# Designing a minibinder against a YwqK family antitoxin

The target is a YwqK family toxin-antitoxin system antitoxin from Bacillaceae.

Target sequence: MEKNIFDKDYVVSKGTDFVEELWFSTHGDIVLDKPEEEGGKPFTGLVYELYNNGNLNYYANYVNGFIEGELIEFYKSGKLKAIKTLIHGQSNGQERRWHENGKKVLREIINLV

Starting binder: MKELIIALAKEIYEDALREFEGVPKEVGEIYDEAYEDVEKAENAEELEAALVKLMKKAKRRLLTNNFEEAGRAVYQRLSNFIEDFRRAVRQ

Structure prediction before any mutation:
């Protein structure tokens, strides 16, 4: 079965802009709903970032301050780039990738450039 | 001067990444994109805001690619730099 990919309008309407609204804890990696010194609490919800041109960079779901599940990434053009699986905010190495022309990358990416 | 601030922020980021060998070029290239916000800033307030955004974008990218120590280092060092900038502007 193919995965349903949210479009930008849905993600922006339902999600929280990471860069504008969320914060990391001072000494850790947990994502908070405001600065820690202001009493920030671990965030749960759909989160996104935008490229400078306004197109969707990625979206993911946070659970208690960490990404749990799939991180969906896009090229600056808006084309699908990758779907990565994260557990407690860390990639487990499982991902699917696409070339910007939309064709799947059919082999694991071994070369880092 | 804006150009000096930009160069110092870039140096901080690159120095932090050098301490943590193996960070892929693809991850480092995301910093370059976030850096565009800093280059577009037209005044001290916008520059501060752009530096805060750069700091957040850089750590998020490093964390989600399993370079958490590098991400913490970048975040802490840029945060300290931003505090110094903030104090200098408010004098």
């Amino acid at each position: 079965m193919e995965k349903n990919i949210f479009d930008k309008d849905y993600v922006v309407s339902k999600g929280t802009d990471f860069v504008e609204e969320l914060w990391f804890s001072t000494h850790g990696d947990i994502v908070l709903d405001k600065p820690e010194e202001e009493g920030g609490k671990p965030f749960t919800g759909l989160v996104y970032e935008l490229y400078n041109n306004g197109n969707l960079n990625y979206y993911a779901n946070y659970v208690n301050g960490f990404i749990e599940g799939e991180l969906i990434e896009f090229y600056k053009s808006g084309k699908l780039k990758a779907i990565k699986t994260l557990i407690h905010g860390q990639s487990n190495g499982q991902e699917r990738r696409w070339h910007e022309n939309g064709k799947k990358v059919l082999r694991e990416i071994i070369n880092l450039v | 001067m804006k150009e000096l601030i930009i160069a110092l922020a870039k140096e901080i980021y690159e120095d932090a990444l050098r301490e943590f060998e193996g960070v892929p070029k693809e991850v480092g290239e995301i910093y370059d994109e976030a850096y565009e916000d800093v280059e577009k800033a037209e005044n001290a307030e916008e520059l501060e805001a752009a530096l805060v955004k750069l700091m957040k974008k850089a750590k998020r990218r490093l964390l989600t690619n399993n370079f958490e120590e590098a991400g913490r280092a970048v975040y802490q060092r840029l945060s300290n730099f931003i505090e110094d900038f903030r104090r200098a502007v408010r004098q």

All structures here are modeled, so every effect on binding is a prediction, not a measurement.

## The target's F24–D29 loop and its neighbors

Step 1. As a result of K59->L and Y75->N, predicted affinity is neither gained nor lost, and the starting design remains the current lead. In binder helix 3, K59 lies against target F24, hydrogen-bonds to the G28 backbone and pairs with D29. Leucine keeps the F24 contact but cannot make those polar bonds. In helix 4, N75 trades tyrosine's contact with target F24 for a hydrogen bond to the T26 backbone, which may compensate.

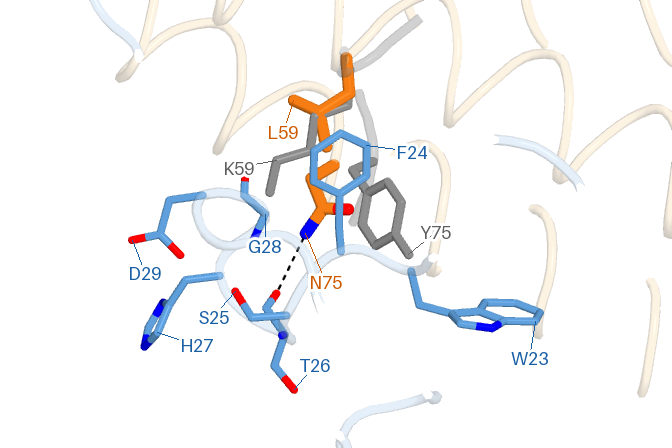
K59->L and Y75->N beside target F24, T26, G28 and D29, with old side chains gray, new ones orange and target residues blue. In every panel, a dashed line is a polar contact in that particular model; only those that persist from model to model count as bonds in the text.

Step 2. The predicted binding verdict for N66->R with R72->F: worsened. Binder loop residue N66 hydrogen-bonds to the backbone of target S91, whereas the longer arginine only grazes L112. In helix 4, uncharged F72 cannot replace arginine's salt bridge to target D29. Either loss could be responsible.

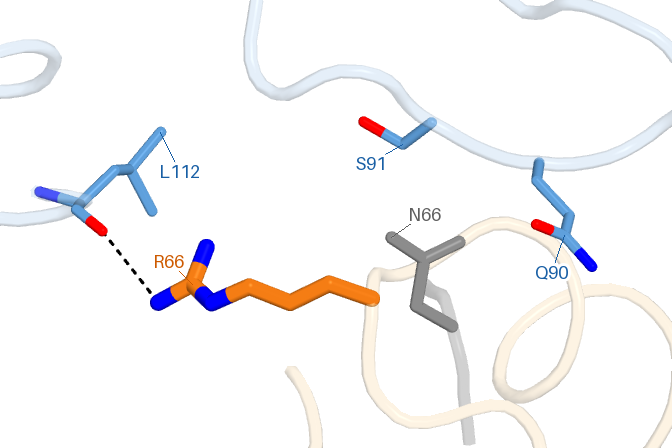
N66->R near target Q90, S91 and L112.

Step 3. The predicted affinity class for E33->Y with N66->E: severely compromised. In binder helix 2, position 33 moves its contact from target Y51 to N52, and nearby D37 loses its hydrogen bond to that asparagine. E66 leaves target S91 altogether, so separate parts of the interface loosen together.

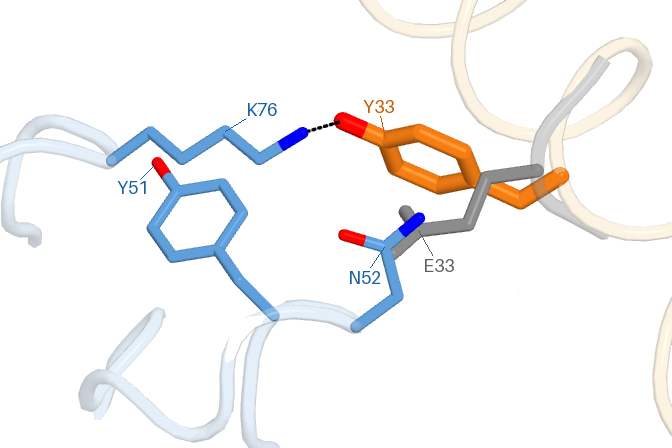
E33->Y near target Y51, N52 and K76, with the old binder overlaid on the new pose.

Step 4. For modeled binding, K56->W with E68->Y is very harmful. K56, in binder helix 3, rests its carbon chain against target V19 and W23 and hydrogen-bonds to the backbone of V19 and L22. Tryptophan meets target W23 and F24 but forms neither bond. Likewise, Y68 in helix 4 touches target Q90 without glutamate's hydrogen bond.

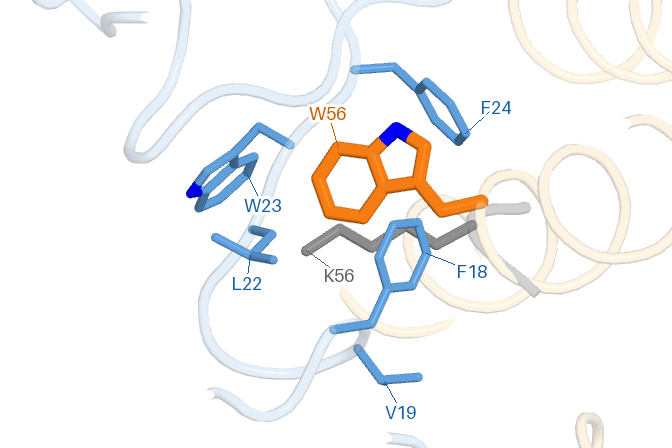
K56->W among target V19, L22, W23 and F24.

## Target N52 and the V19–F24 surface

Step 5. With E36->N and K59->A, predicted binding comes out weaker than for the current lead. E36, in binder helix 2, hydrogen-bonds to target N52 and pairs with K76, while the shorter, neutral asparagine hardly reaches N52. A59 retains only the target F24 contact, and binder R72 also loses its salt bridge, leaving target D29 without either positive partner.

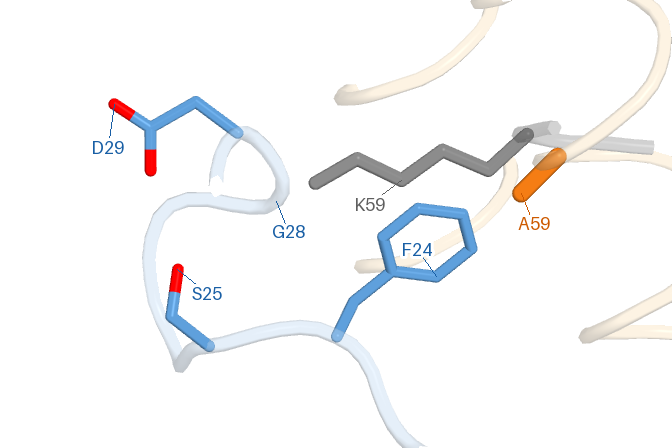
K59->A beside target F24, G28 and D29.

Step 6. Introducing E36->Y and K56->W sharply decreases predicted affinity. Y36 leans on target N52 but gives up glutamate's polar bonds. W56 contacts target V19, W23 and F24, yet again lacks the backbone hydrogen bonds. Aromatic contact seems a poor replacement for what lysine offers here.

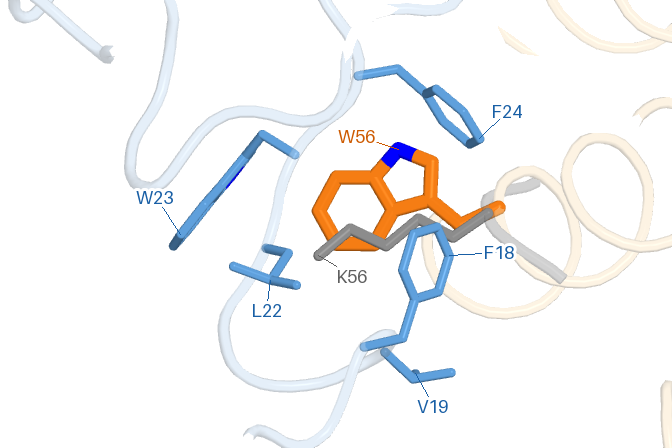
K56->W against target V19, W23 and F24.

Step 7. As a result of K25->Y and K59->W, predicted affinity is lost. Binder position 25, in helix 2, stays clear of the target with either residue. W59 preserves the target F24 contact and G28 hydrogen bond but drops the D29 salt bridge. Leucine also dropped that bridge in step 1 without a net penalty, so bulk may contribute.

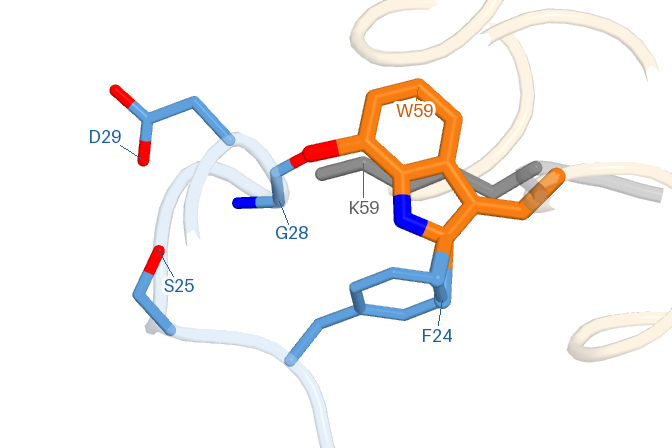
K59->W beside target F24, G28 and D29.

Step 8. The predicted binding verdict for K25->R with E33->R: steady, so the lead is unchanged. R25 remains off the interface, and R33 only brushes target Y51 and N52 where glutamate lay against Y51. Tolerance of a charge reversal suggests that position 33 contributes little in this design.

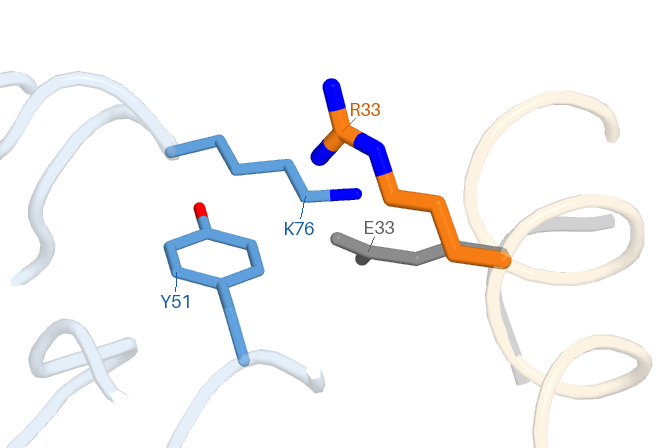
E33->R near target Y51 and K76.

Step 9. The predicted affinity class for E36->V with V52->A: severely compromised. V36 cannot bond to target N52 or K76, and in binder helix 3, A52 is too short to reach target W23 as valine did. Binder R60 also loses its salt bridge to target E49, so the disruption extends beyond the substituted positions.

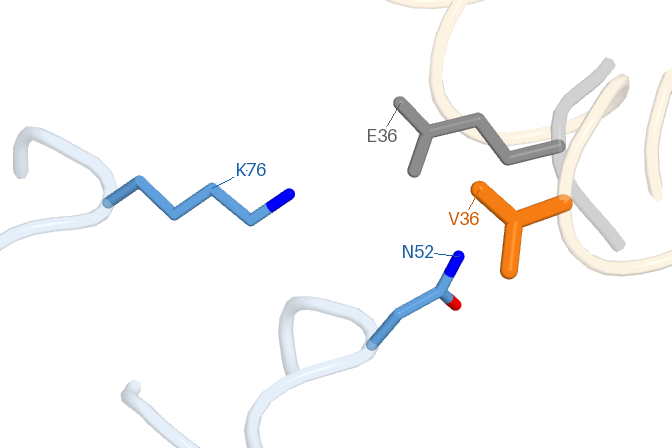
E36->V near target N52 and K76.

Step 10. For modeled binding, E36->A with V52->I is essentially inconsequential, and the lead stands. Alanine also forfeits the bonds to target N52 and K76, so those bonds appear dispensable. Unlike A52, binder I52 keeps the target W23 contact. That may explain the contrast with step 9, as may alanine suiting a helix better than valine at position 36.

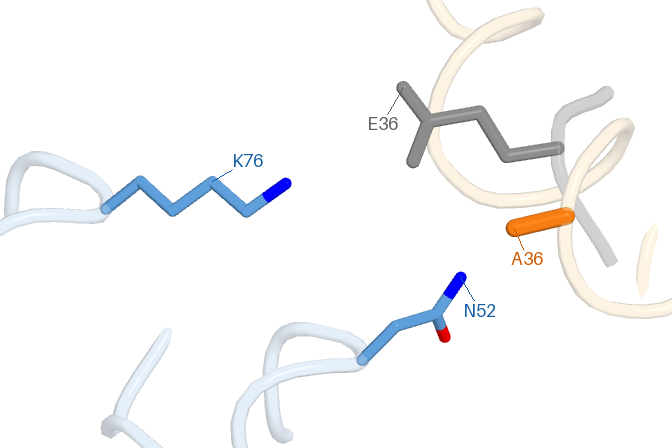
E36->A near target N52 and K76.

## Helices 3 and 4 across the target's loops

Step 11. With K56->Q and L63->P, predicted binding comes out far weaker than for the current lead. Q56 touches target F18 and keeps the L22 backbone bond but loses V19 and W23. Proline abandons leucine's contacts with target F24 and D29 and, lacking a backbone NH, probably distorts helix 3. The binder also shifts on the target.

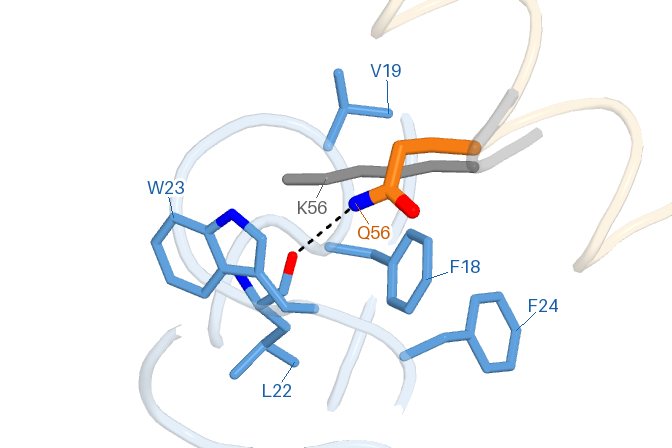
K56->Q among target F18, V19, L22 and W23.

Step 12. Introducing Y75->Q and R90->A increases predicted affinity, and this design becomes the current lead. Q75 exchanges tyrosine's contact with target F24 for hydrogen bonds to the backbone of S25 and T26. A flexible amide plausibly suits these exposed loop atoms. Binder position 90, in helix 4, is off the interface before and after, though an indirect contribution cannot be excluded.

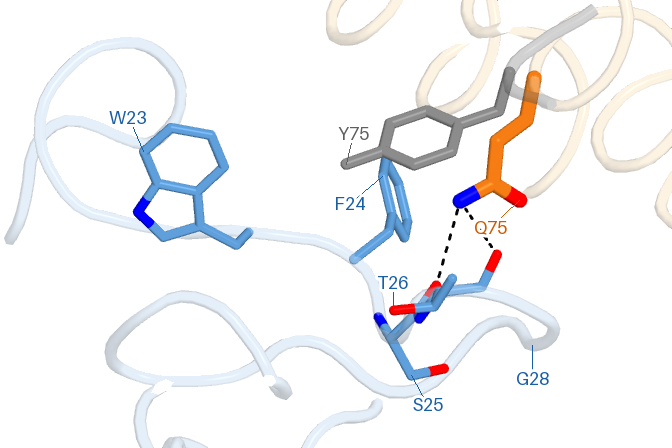
Y75->Q beside target F24, S25 and T26.

## The region around target Y51 and N52, and helix 3

Step 13. As a result of E33->Y and K53->E, predicted affinity is lost. In the new lead, binder E33 engages target Y51 and N52 and pairs with K76. Tyrosine keeps the Y51 contact and a bond from its own backbone to N52, but not the salt bridge. In helix 3, E53 still touches target V19 but loses lysine's hydrogen bond to N52.

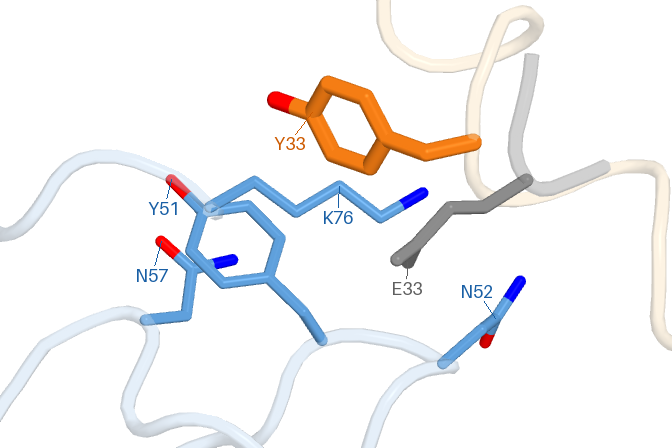
E33->Y near target Y51, N52 and K76.

Step 14. The predicted binding verdict for R61->W with L63->K: worsened. In binder helix 3, W61 removes a positive charge near target K81 but finds no lasting contact. K63 stays against target D29 without forming a salt bridge and leaves F24, whose ring probably prefers a nonpolar neighbor.

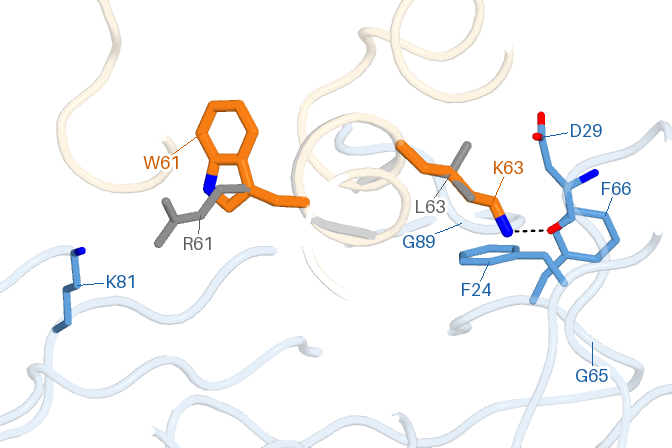
L63->K and R61->W with target F24, D29 and K81.

Step 15. The predicted affinity class for E36->D with K53->E: compromised. The shorter D36 loses its hydrogen bond to target N52, as does E53, which also brings negative charge near target E20. Both designs carrying E53 fare worse, consistent with repulsion, although neither isolates it.

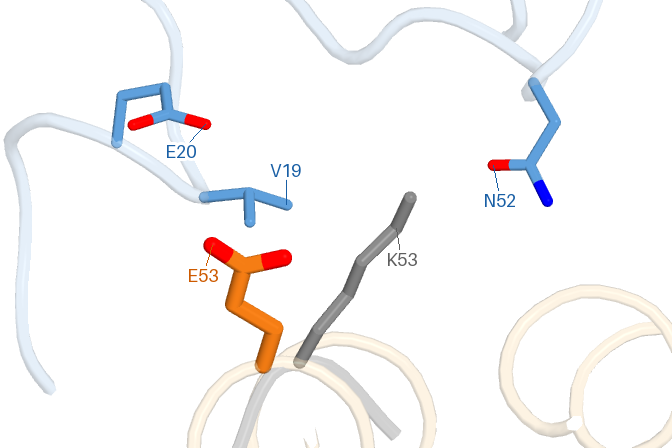
K53->E near target V19, E20 and N52.

## Helices 1 and 4, and the end of helix 3

Step 16. For modeled binding, A9->L with F81->Y is beneficial, and this design becomes the current lead. Neither binder position, in helices 1 and 4 respectively, contacts the target before or after. Binder E26 regains a salt bridge to target K81, while Q75 loses its bond to target T26. Both changes also occurred in step 14, so the contacts do not explain the gain. Altered packing within the binder is one possibility.

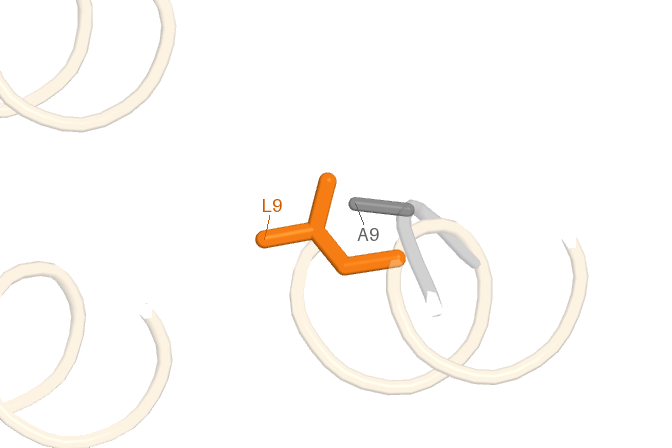
A9->L, with no target residue close enough to be drawn.

Step 17. With L63->M and Q75->N, predicted binding comes out about equal to that of the current lead, which is retained. M63 keeps target D29 but leaves F24, and the shorter N75 no longer reaches the target S25 backbone. Neither contact therefore seems essential.

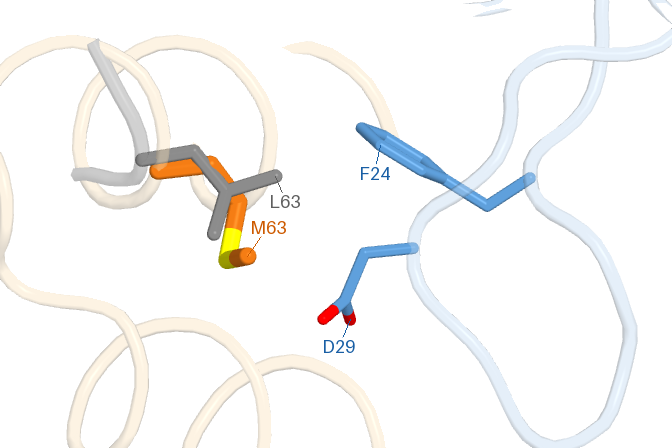
L63->M beside target F24 and D29.

Step 18. Introducing L63->F and N66->L sharply decreases predicted affinity. F63, like methionine, retains only target D29, though its rigid ring may be harder to accommodate. L66 touches target Q90, but its side chain cannot replace asparagine's hydrogen bond to the S91 backbone. Binder T64 also loses contact with target L71.

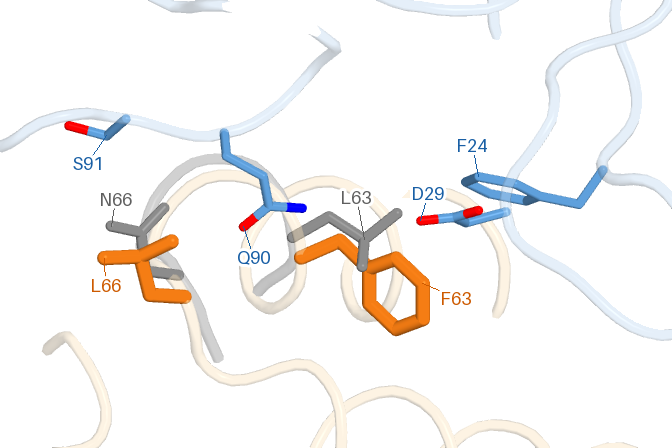
L63->F and N66->L near target F24, D29, Q90 and S91.

## What the target wants from a binder

The best design is that of step 16, carrying A9->L, Y75->Q, F81->Y and R90->A. It is predicted to bind far better than the starting design, with a confidently modeled interface.

Final binder: MKELIIALLKEIYEDALREFEGVPKEVGEIYDEAYEDVEKAENAEELEAALVKLMKKAKRRLLTNNFEEAGRAVQQRLSNYIEDFRRAVAQ

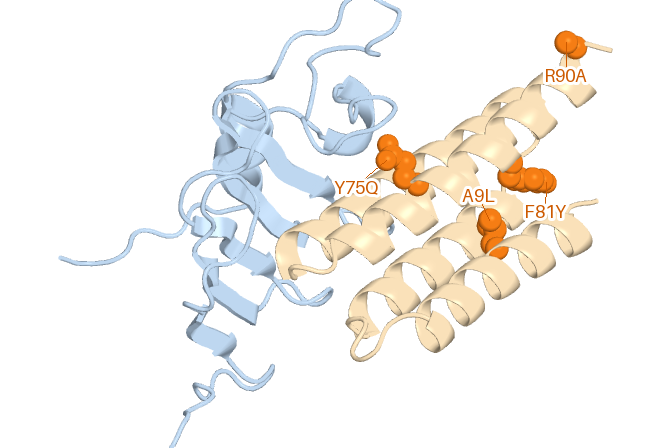
The final complex, with the target pale blue, the binder pale orange and side chains that differ from the start as orange spheres.

Because substitutions came in pairs, preferences at single positions are inferences. The predictions favor a helix 3 that combines nonpolar contact with polar anchoring. Binder K56 lies along target V19 and W23 while bonding to the loop backbone, and every design replacing it fares far worse. Valine or isoleucine suits binder position 52, against target W23, and leucine or methionine suits position 63. Lysine is favored at 53, near target N52 and E20. Binder K59 and R72 pair with target D29, although leucine can be tolerated at 59, and the unvaried R60 pairs with target E49.

Around this helix, the predictions favor amides facing target backbone: N66 at target S91 and Q75 at target S25. Binder E33 and E36 serve the region around target N52, but arginine at 33 and alanine at 36 were tolerated in the starting design.

The models argue against large aromatics at binder positions 33, 36, 56, 59 and 63, proline or lysine at 63, alanine at 52, glutamate at 53, and replacing N66.